Antibody Fv designs against a DUF2293 domain-containing protein

The Fv covered a mostly helical surface of a DUF2293 domain-containing protein from Hyphomicrobiales, where leucines and small side chains lay among arginines and acidic residues, with loops completing the site. All structures and outcomes described here came from computational models, and none was checked in the laboratory.

Target sequence: MPRTPRKERISRYSHAVVCQHVRKKHPGCPDFAVERIAAEIAGREWKGATLGRAVGIVMQSTLRHLMTEYETLLLHGIDREDARRRVQPKIEAMLAVWKRPPVSAGVVSR

Starting design: VH: QVQLVQSGAEVKKPGASVKVSCKAFGYISTFSPAHWVRQAPGQGLEWVGWISPKFGITNYAQKFQGRVTMTRDTSISTAYMELSRLRSDDTAVYYCAREDYLTPALYIWGQGTMVTVSS VL: DIQMTQSPSSVSASVGDRVTIACRASESISDGLNWYQQRPGKAPQLLIYAASDLASGVPSRFSGSGSGTDFTLTINSLQPEDFATYYCQQGLKFPVTFGGGTKLEIK

Predicted starting complex, target first:
Amino acid sequence: MPRTPRKERISRYSHAVVCQHVRKKHPGCPDFAVERIAAEIAGREWKGATLGRAVGIVMQSTLRHLMTEYETLLLHGIDREDARRRVQPKIEAMLAVWKRPPVSAGVVSR
Amino acid sequence: QVQLVQSGAEVKKPGASVKVSCKAFGYISTFSPAHWVRQAPGQGLEWVGWISPKFGITNYAQKFQGRVTMTRDTSISTAYMELSRLRSDDTAVYYCAREDYLTPALYIWGQGTMVTVSS
Amino acid sequence: DIQMTQSPSSVSASVGDRVTIACRASESISDGLNWYQQRPGKAPQLLIYAASDLASGVPSRFSGSGSGTDFTLTINSLQPEDFATYYCQQGLKFPVTFGGGTKLEIK
């Protein structure tokens, strides 16, 4: 379905705003991942997406491409739906880790 | 906005090789694969292959296997396609295109590079 | 390999007409179907992705529908600038494959 019959709202989010949001909502997310997620979000326009939704989308996709065998599955002839399904449990496990404060940091609360 | 700029037209003899470049200007996701698609004069679009941005993994259409090599240099945002042992039926416009990894589709295309193979 | 079949291969229509172009996949590709427009002498441009979502800047007179194996592109109220060749494409599985194209001529 089309998004709206009129004009789609276009949003842009600054790198700094994204970093602040990710660190607040996902305190277990390591700094290199925060920076990468912020670069991806700040580098594009967003149609009809809040910052929270944009962060969720990019975190899922970043983990899929960096931390799973997704691209290798595609190379071996697995379709994109199956490949996404096969790697989703690993993505969800890592997202759960990112939602909690770091365990070994001494001060675990933000 | 994002723009893909390809290297200029090439005229080659049968048996030679050609290397086409495709430089991205503006933001391209580090996870955006590069695809190469060709179009012979008056014909449709034919996929040649792609290269993944992170690991450099390639997949080539069967008819080009053994003759094509795709590479990239992420430090200058440039993808390359080299086609060897050229023959006259390789005459075509060669396009590079980038996939949006969030919504897999070829959302941006280069201007095309005409490669003419003639004796 | 997933084969993509477009029909018709060409069509002539008048400004203001409604035109429908069909694309069939040889096996299910869910909603993994994209449409491209190629004007004469130009590179292809993404028109529709995920079977029905309009790409940025695409006029609302374009719409896409279908899932599985049967897909359509519809142009309502045809305009002179819509003279072009249209290609469907699946990228669900390697190798990526395109339909043979539909040339739209405006009379």

Binder residues carry H: or L: for the heavy or light chain, target residues have no prefix, and numbering is sequential along each chain. At the start, CDR-H1 lay against Thr62, His65 and Leu66, CDR-H2 reached Glu71 and Leu75, CDR-H3 formed salt bridges with Arg44 and Arg80, and CDR-L3 met Leu74, Asp79 and Arg80. Each design was made from the incumbent, the best design up to that point, and ranked against it.

1. The swap L:S30N lengthened a CDR-L1 serine that hydrogen-bonded to Glu81. The design ranked level with the incumbent and was not kept. Asparagine preserved the bond and added some packing against Glu81, suggesting that either small polar side chain could serve here.

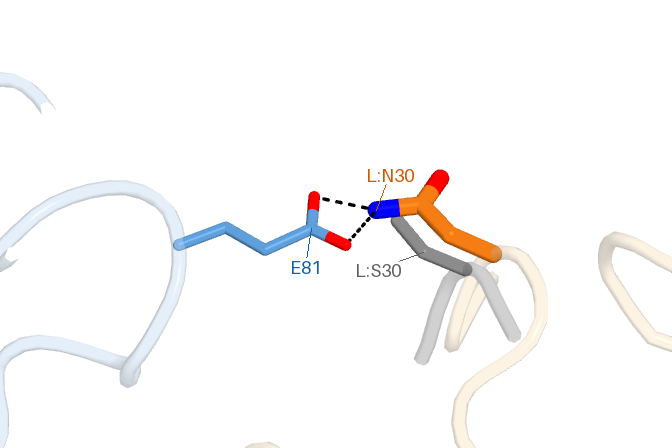
L:S30N beside Glu81, with the old side chain in gray, the new one in orange and the target in blue. In every panel, a dashed line is a polar contact in that particular model; only those that persist from model to model count as bonds in the text.

2. This design combined H:F31Q, H:S52N, H:T58R and H:E99T. H:Phe31 had rested against Arg36, Thr62, His65 and Leu66, H:Ser52 had hydrogen-bonded to Glu71, H:Thr58 had grazed Leu75, and H:Glu99 had formed the salt bridge with Arg80. It ranked far lower, and the Fv could not be placed reliably. Losing both a hydrophobic contact and a charge pair was a plausible cause, though no swap could be singled out.

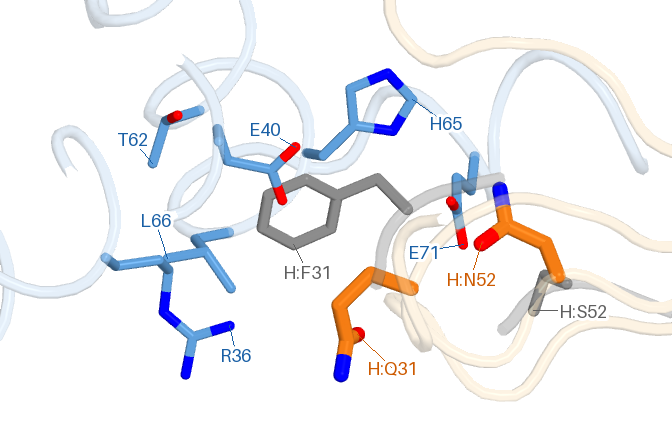
H:F31Q and H:S52N overlaid on the earlier pose, near Arg36, His65, Leu66 and Glu71.

3. In CDR-L3, L:K93Y put an aromatic ring in place of a lysine that lay against Asp79. This swap alone ranked far lower and left the binding geometry uncertain. Although the lysine had made no salt bridge, its positive charge and flexibility probably suited the acidic neighbor better than a bulky neutral ring.

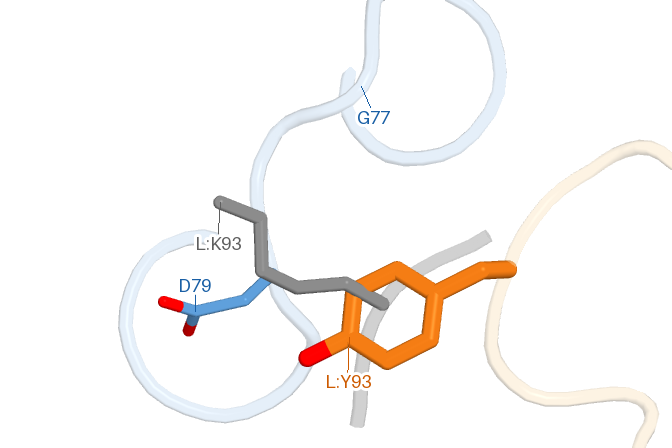
L:K93Y with Gly77 and Asp79.

4. Two CDR-H3 swaps, H:D100E and H:P104V, changed the aspartate paired with Arg44 and the proline resting on Arg80. Together they ranked far below the incumbent, with no dependable model of the complex. The longer acid may have misaligned the salt bridge, or the branched valine may have fitted poorly beside Arg80.

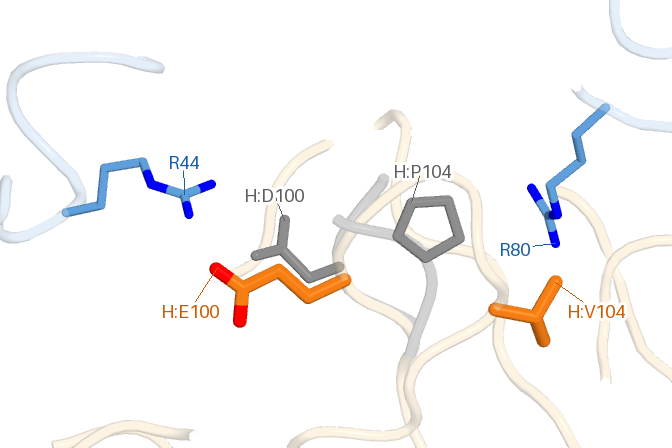
H:D100E and H:P104V overlaid on the earlier pose, with Arg44 and Arg80.

5. H:F55H replaced a CDR-H2 phenylalanine that only brushed His65 and Glu71. The ranking hardly moved, so the incumbent stayed. The histidine made a hydrogen bond to Glu71 involving the backbone, and H:Ile57 also settled against Glu71, but these added contacts brought no evident advantage.

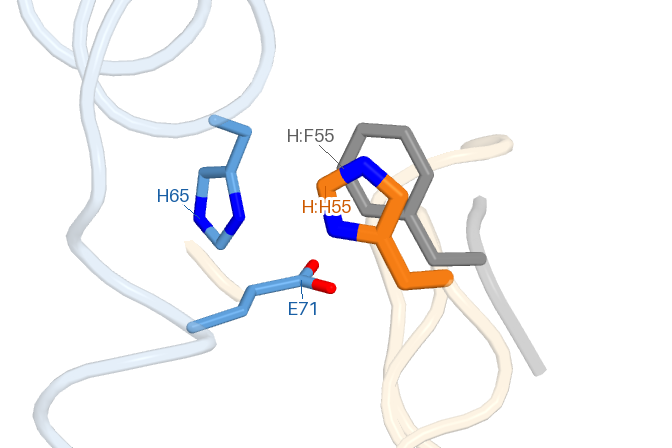
H:F55H near His65 and Glu71.

6. H:F55K gave the same lightly engaged position a positive charge. This design also ranked about even and was set aside. The lysine skimmed Thr68, Glu71 and Thr72 without forming a salt bridge, while H:Thr30 gained a hydrogen bond to Arg36. The swapped position seemed tolerant because it contributed little in this background.

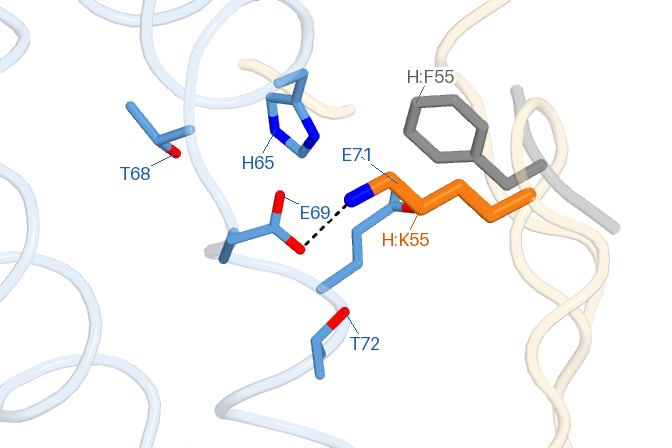
H:F55K among His65, Thr68, Glu71 and Thr72.

7. The framework swap L:Y49Q removed a tyrosine that had no persistent contact with the target. The rank was essentially unchanged, and tyrosine was retained. Glutamine made no lasting contact either, which probably explained the indifference.

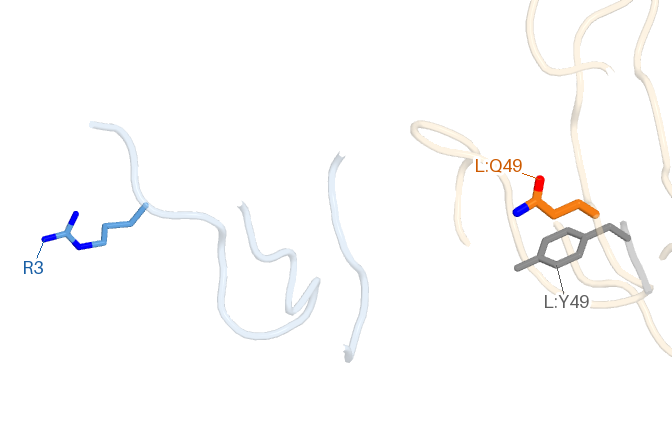
L:Y49Q with the target's Arg3.

8. H:Y101F took the hydroxyl off a CDR-H3 tyrosine that sat against Glu40, Ser61 and His65. The design ranked higher and became the incumbent. Phenylalanine kept those contacts and added Thr62, while H:Thr30 hydrogen-bonded to Arg36 and H:Leu102 reached Trp46. The ring appeared to be the essential part, and dropping the hydroxyl may have eased its seating in this particular background.

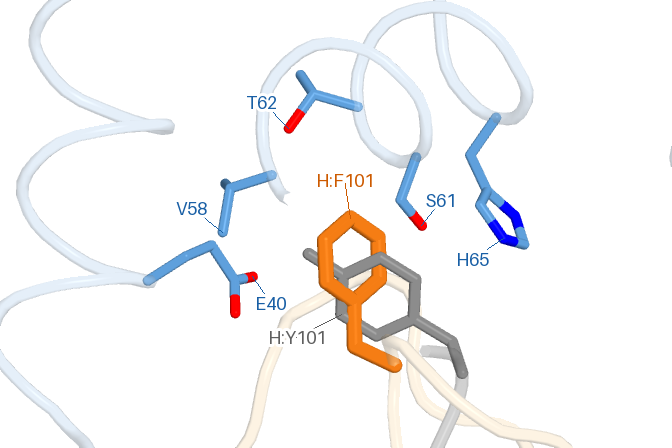
H:Y101F among Glu40, Ser61, Thr62 and His65.

9. H:T30D and H:F31L changed neighbors in CDR-H1, where the threonine had hydrogen-bonded to Arg36 and the phenylalanine had touched His65 and Leu66. The pair ranked higher, and both swaps were carried forward. H:Asp30 formed a salt bridge with Arg36, and H:Leu31 fitted against Thr62, His65 and Leu66. Elsewhere, H:Trp50 met Glu71, H:Phe55 met Leu66 and H:Asn59 met Leu75, while H:Ser29 lost its bond to Glu40 and H:Leu102 left Trp46. The gain could have come from the new charge pair, the more compact hydrophobic side chain, or both.

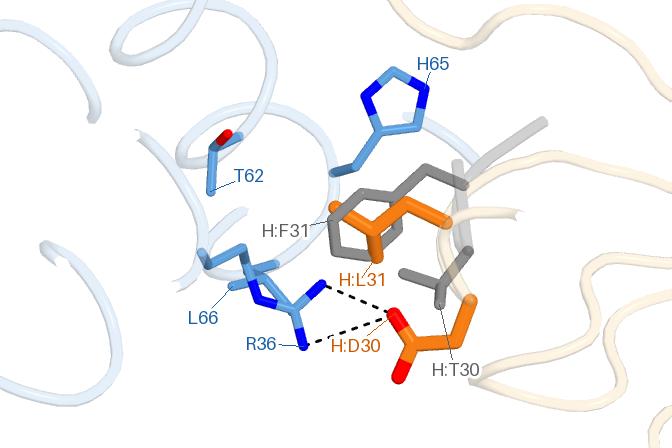
H:T30D and H:F31L with Arg36, Thr62, His65 and Leu66.

10. H:E99D shortened the acid paired with Arg80, and L:A55Q enlarged a CDR-L2 alanine with no regular target contact. The result ranked far lower and gave no trustworthy placement. Aspartate kept the charge but was one methylene shorter, so inadequate reach toward Arg80 was a likely reason, although the glutamine could also have contributed.

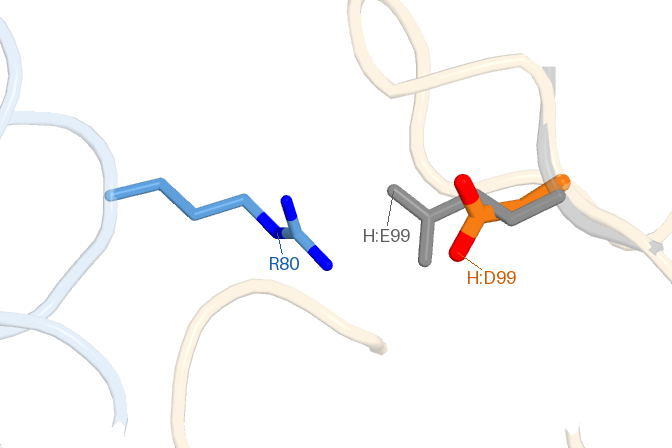
H:E99D overlaid on the earlier pose, beside Arg80.

11. H:L31W enlarged the leucine lying on Thr62, His65 and Leu66, while H:E99I made the partner of Arg80 hydrophobic. This design fell far below the incumbent in rank, and its contacts could not be assigned. Isoleucine could not pair with arginine, and tryptophan may have crowded a patch that had accepted leucine and phenylalanine.

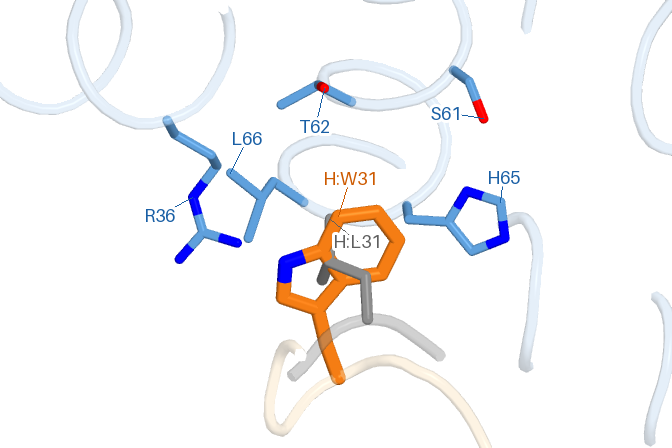
H:L31W overlaid on the earlier pose, near Thr62, His65 and Leu66.

12. H:L102Y replaced the CDR-H3 leucine nestled against Arg44 and Val58. It ranked far lower. The tyrosine still touched Arg44 but met Ile57 instead of Val58. H:Leu31 lost Thr62, H:Trp50 lost Glu71 and H:Asn59 lost Leu75, although H:Ser29 regained its bond to Glu40, and H:Phe55 and H:Ile57 reached Glu71. These scattered changes suggested that the larger ring could be accommodated only by disturbing the other heavy-chain loops.

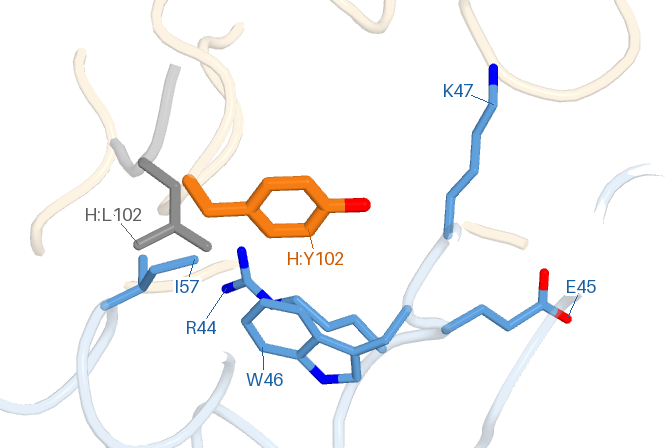
H:L102Y near Arg44 and Ile57, with the earlier binder overlaid on the new pose.

13. H:L31R, H:F55Y, H:E99D and L:D53Y came together. H:Leu31 had covered Thr62, His65 and Leu66, H:Phe55 had leaned on Leu66, H:Glu99 had paired with Arg80, and L:Asp53 had made glancing contact with Lys47. The combination ranked far lower, with no reliable arrangement on the target. The shortened acid was again a suspect, as was an arginine placed on a partly hydrophobic patch near Arg36.

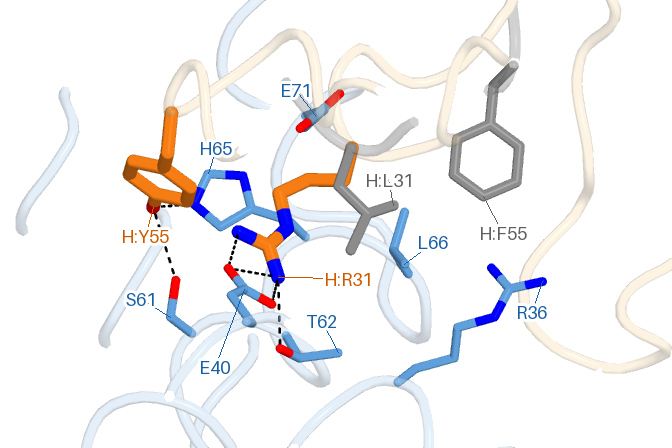
H:L31R and H:F55Y with Arg36, Thr62, His65, Leu66 and Glu71.

14. L:G32N added a side chain at a CDR-L1 glycine that had no stable contact with the target. Ranking higher, this design took over as the incumbent. The asparagine hydrogen-bonded to Glu81, which also ended up near the like-charged L:Asp31. The new bond apparently outweighed any repulsion between the two acids.

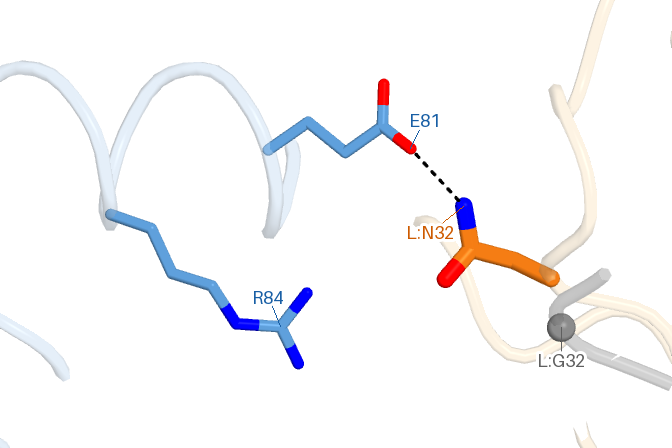
L:G32N beside Glu81 and Arg84.

15. H:F101Y restored the hydroxyl to a residue that by then touched Glu40, Ser61 and His65 and had a backbone hydrogen bond with Ser61. The two versions ranked about the same, so phenylalanine stayed. Tyrosine kept the packing and hydrogen-bonded to Thr62 instead, while H:Leu102 lost a contact with Ile57. Set beside design 8, this suggested that the hydroxyl's effect depended on the surrounding sequence.

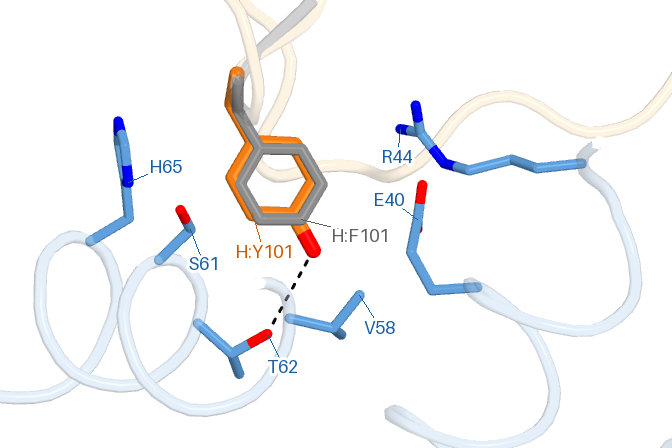
H:F101Y among Glu40, Ser61, Thr62 and His65.

16. H:F101Y was next combined with H:P33L, H:P104G and L:V96L. H:Phe101 had the contacts just described, H:Pro33 had grazed Glu71, H:Pro104 had rested on Arg80, and L:Val96 had no consistent contact. The design ranked higher, and all four swaps were kept. H:Tyr101 lay against Glu40, Ser61, Thr62 and His65, with a hydrogen bond to Thr62 and a backbone one with His65. H:Leu33 only brushed Glu71, H:Gly104 and L:Leu96 only brushed Arg80, and H:Trp50 lost Glu71. Since tyrosine alone had made no difference, the other swaps may have helped by reshaping the loops, but the contacts did not settle the cause.

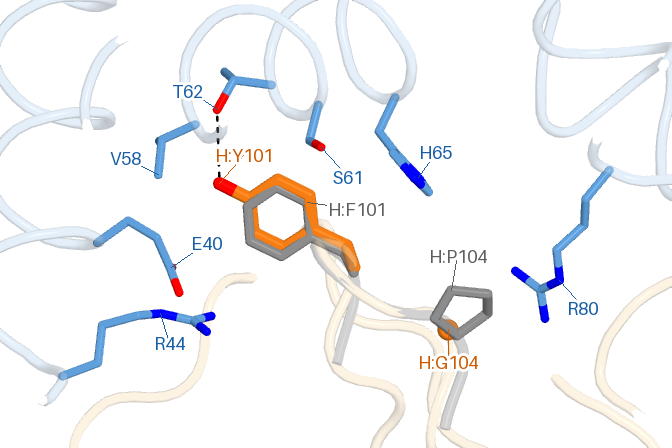
H:F101Y and H:P104G with Glu40, Ser61, Thr62, His65 and Arg80.

17. In CDR-L2, L:L54F replaced a leucine that had a backbone hydrogen bond with Lys47. It ranked alongside the incumbent and was not adopted. Phenylalanine rested against Arg6 instead, seemingly an even trade of peripheral contacts.

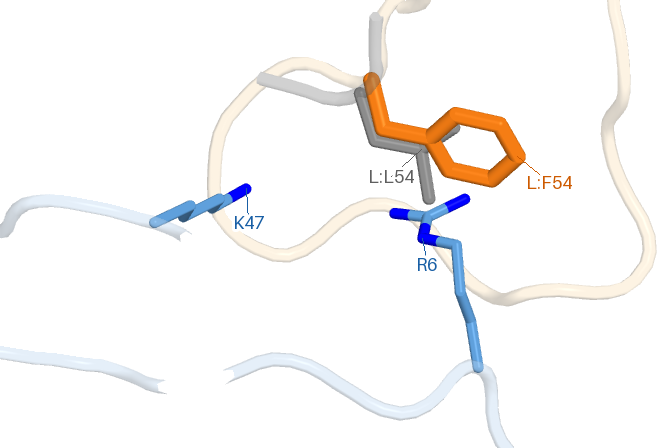
L:L54F with Arg6 and Lys47.

18. This design joined H:I57W, H:N59Y, H:E99A and L:L54Y. H:Ile57 had skimmed Thr72 and Leu75, H:Asn59 had touched Leu75, H:Glu99 had paired with Arg80, and L:Leu54 had its backbone bond with Lys47. It ranked far lower. The Fv shifted on the target, leaving the tryptophan in faint contact with Ala39 and Ala42 and the other new residues without steady partners. H:Leu31 and H:Tyr101 lost Thr62, and H:Phe55 lost Leu66. Removing the salt bridge, adding bulk near Leu75, or both may have displaced it.

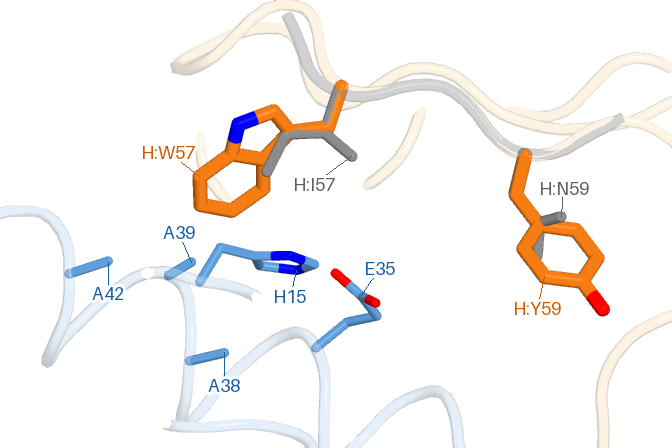
H:I57W and H:N59Y with Ala39 and Ala42, the earlier binder overlaid on the new pose.

Design 16 was the best overall. It ranked far higher than the start, had a confidently predicted interface, and carried H:T30D, H:F31L, H:P33L, H:P104G, L:G32N and L:V96L, with the original H:Tyr101 restored.

Final design: VH: QVQLVQSGAEVKKPGASVKVSCKAFGYISDLSLAHWVRQAPGQGLEWVGWISPKFGITNYAQKFQGRVTMTRDTSISTAYMELSRLRSDDTAVYYCAREDYLTGALYIWGQGTMVTVSS VL: DIQMTQSPSSVSASVGDRVTIACRASESISDNLNWYQQRPGKAPQLLIYAASDLASGVPSRFSGSGSGTDFTLTINSLQPEDFATYYCQQGLKFPLTFGGGTKLEIK

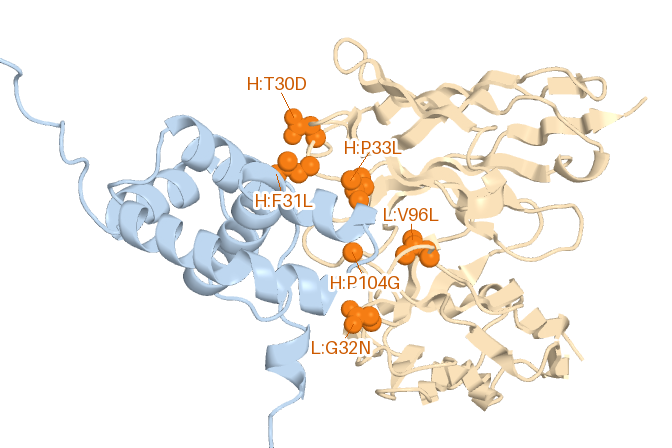
The final complex, with the target in pale blue, the binder in pale orange and side chains that differ from the start as orange spheres.

The predictions favored a binder that met the target's arginines with acids: H:Glu99 at Arg80, H:Asp100 at Arg44 and H:Asp30 at Arg36. For packing, they favored H:Leu31 on Thr62, His65 and Leu66, tyrosine or phenylalanine at H:101 against Ser61 and His65, and H:Leu102 beside Val58. The acidic stretch at Asp79 and Glu81 was best served by L:Lys93 and small hydrogen-bond donors at L:30 and L:32, while CDR-L3 held Arg80 through backbone bonds. H:Leu33, H:Gly104 and L:Leu96 were supported only as a group, together with H:Tyr101.

The clearest things to avoid were tyrosines at H:102 and L:93, each of which ranked far lower on its own. Every design that altered H:Glu99 or H:Asp100 also ranked far lower, even with the charge preserved, although other swaps always came along. Single swaps at H:55, L:30, L:49 and L:54 were tolerated but offered no predicted gain.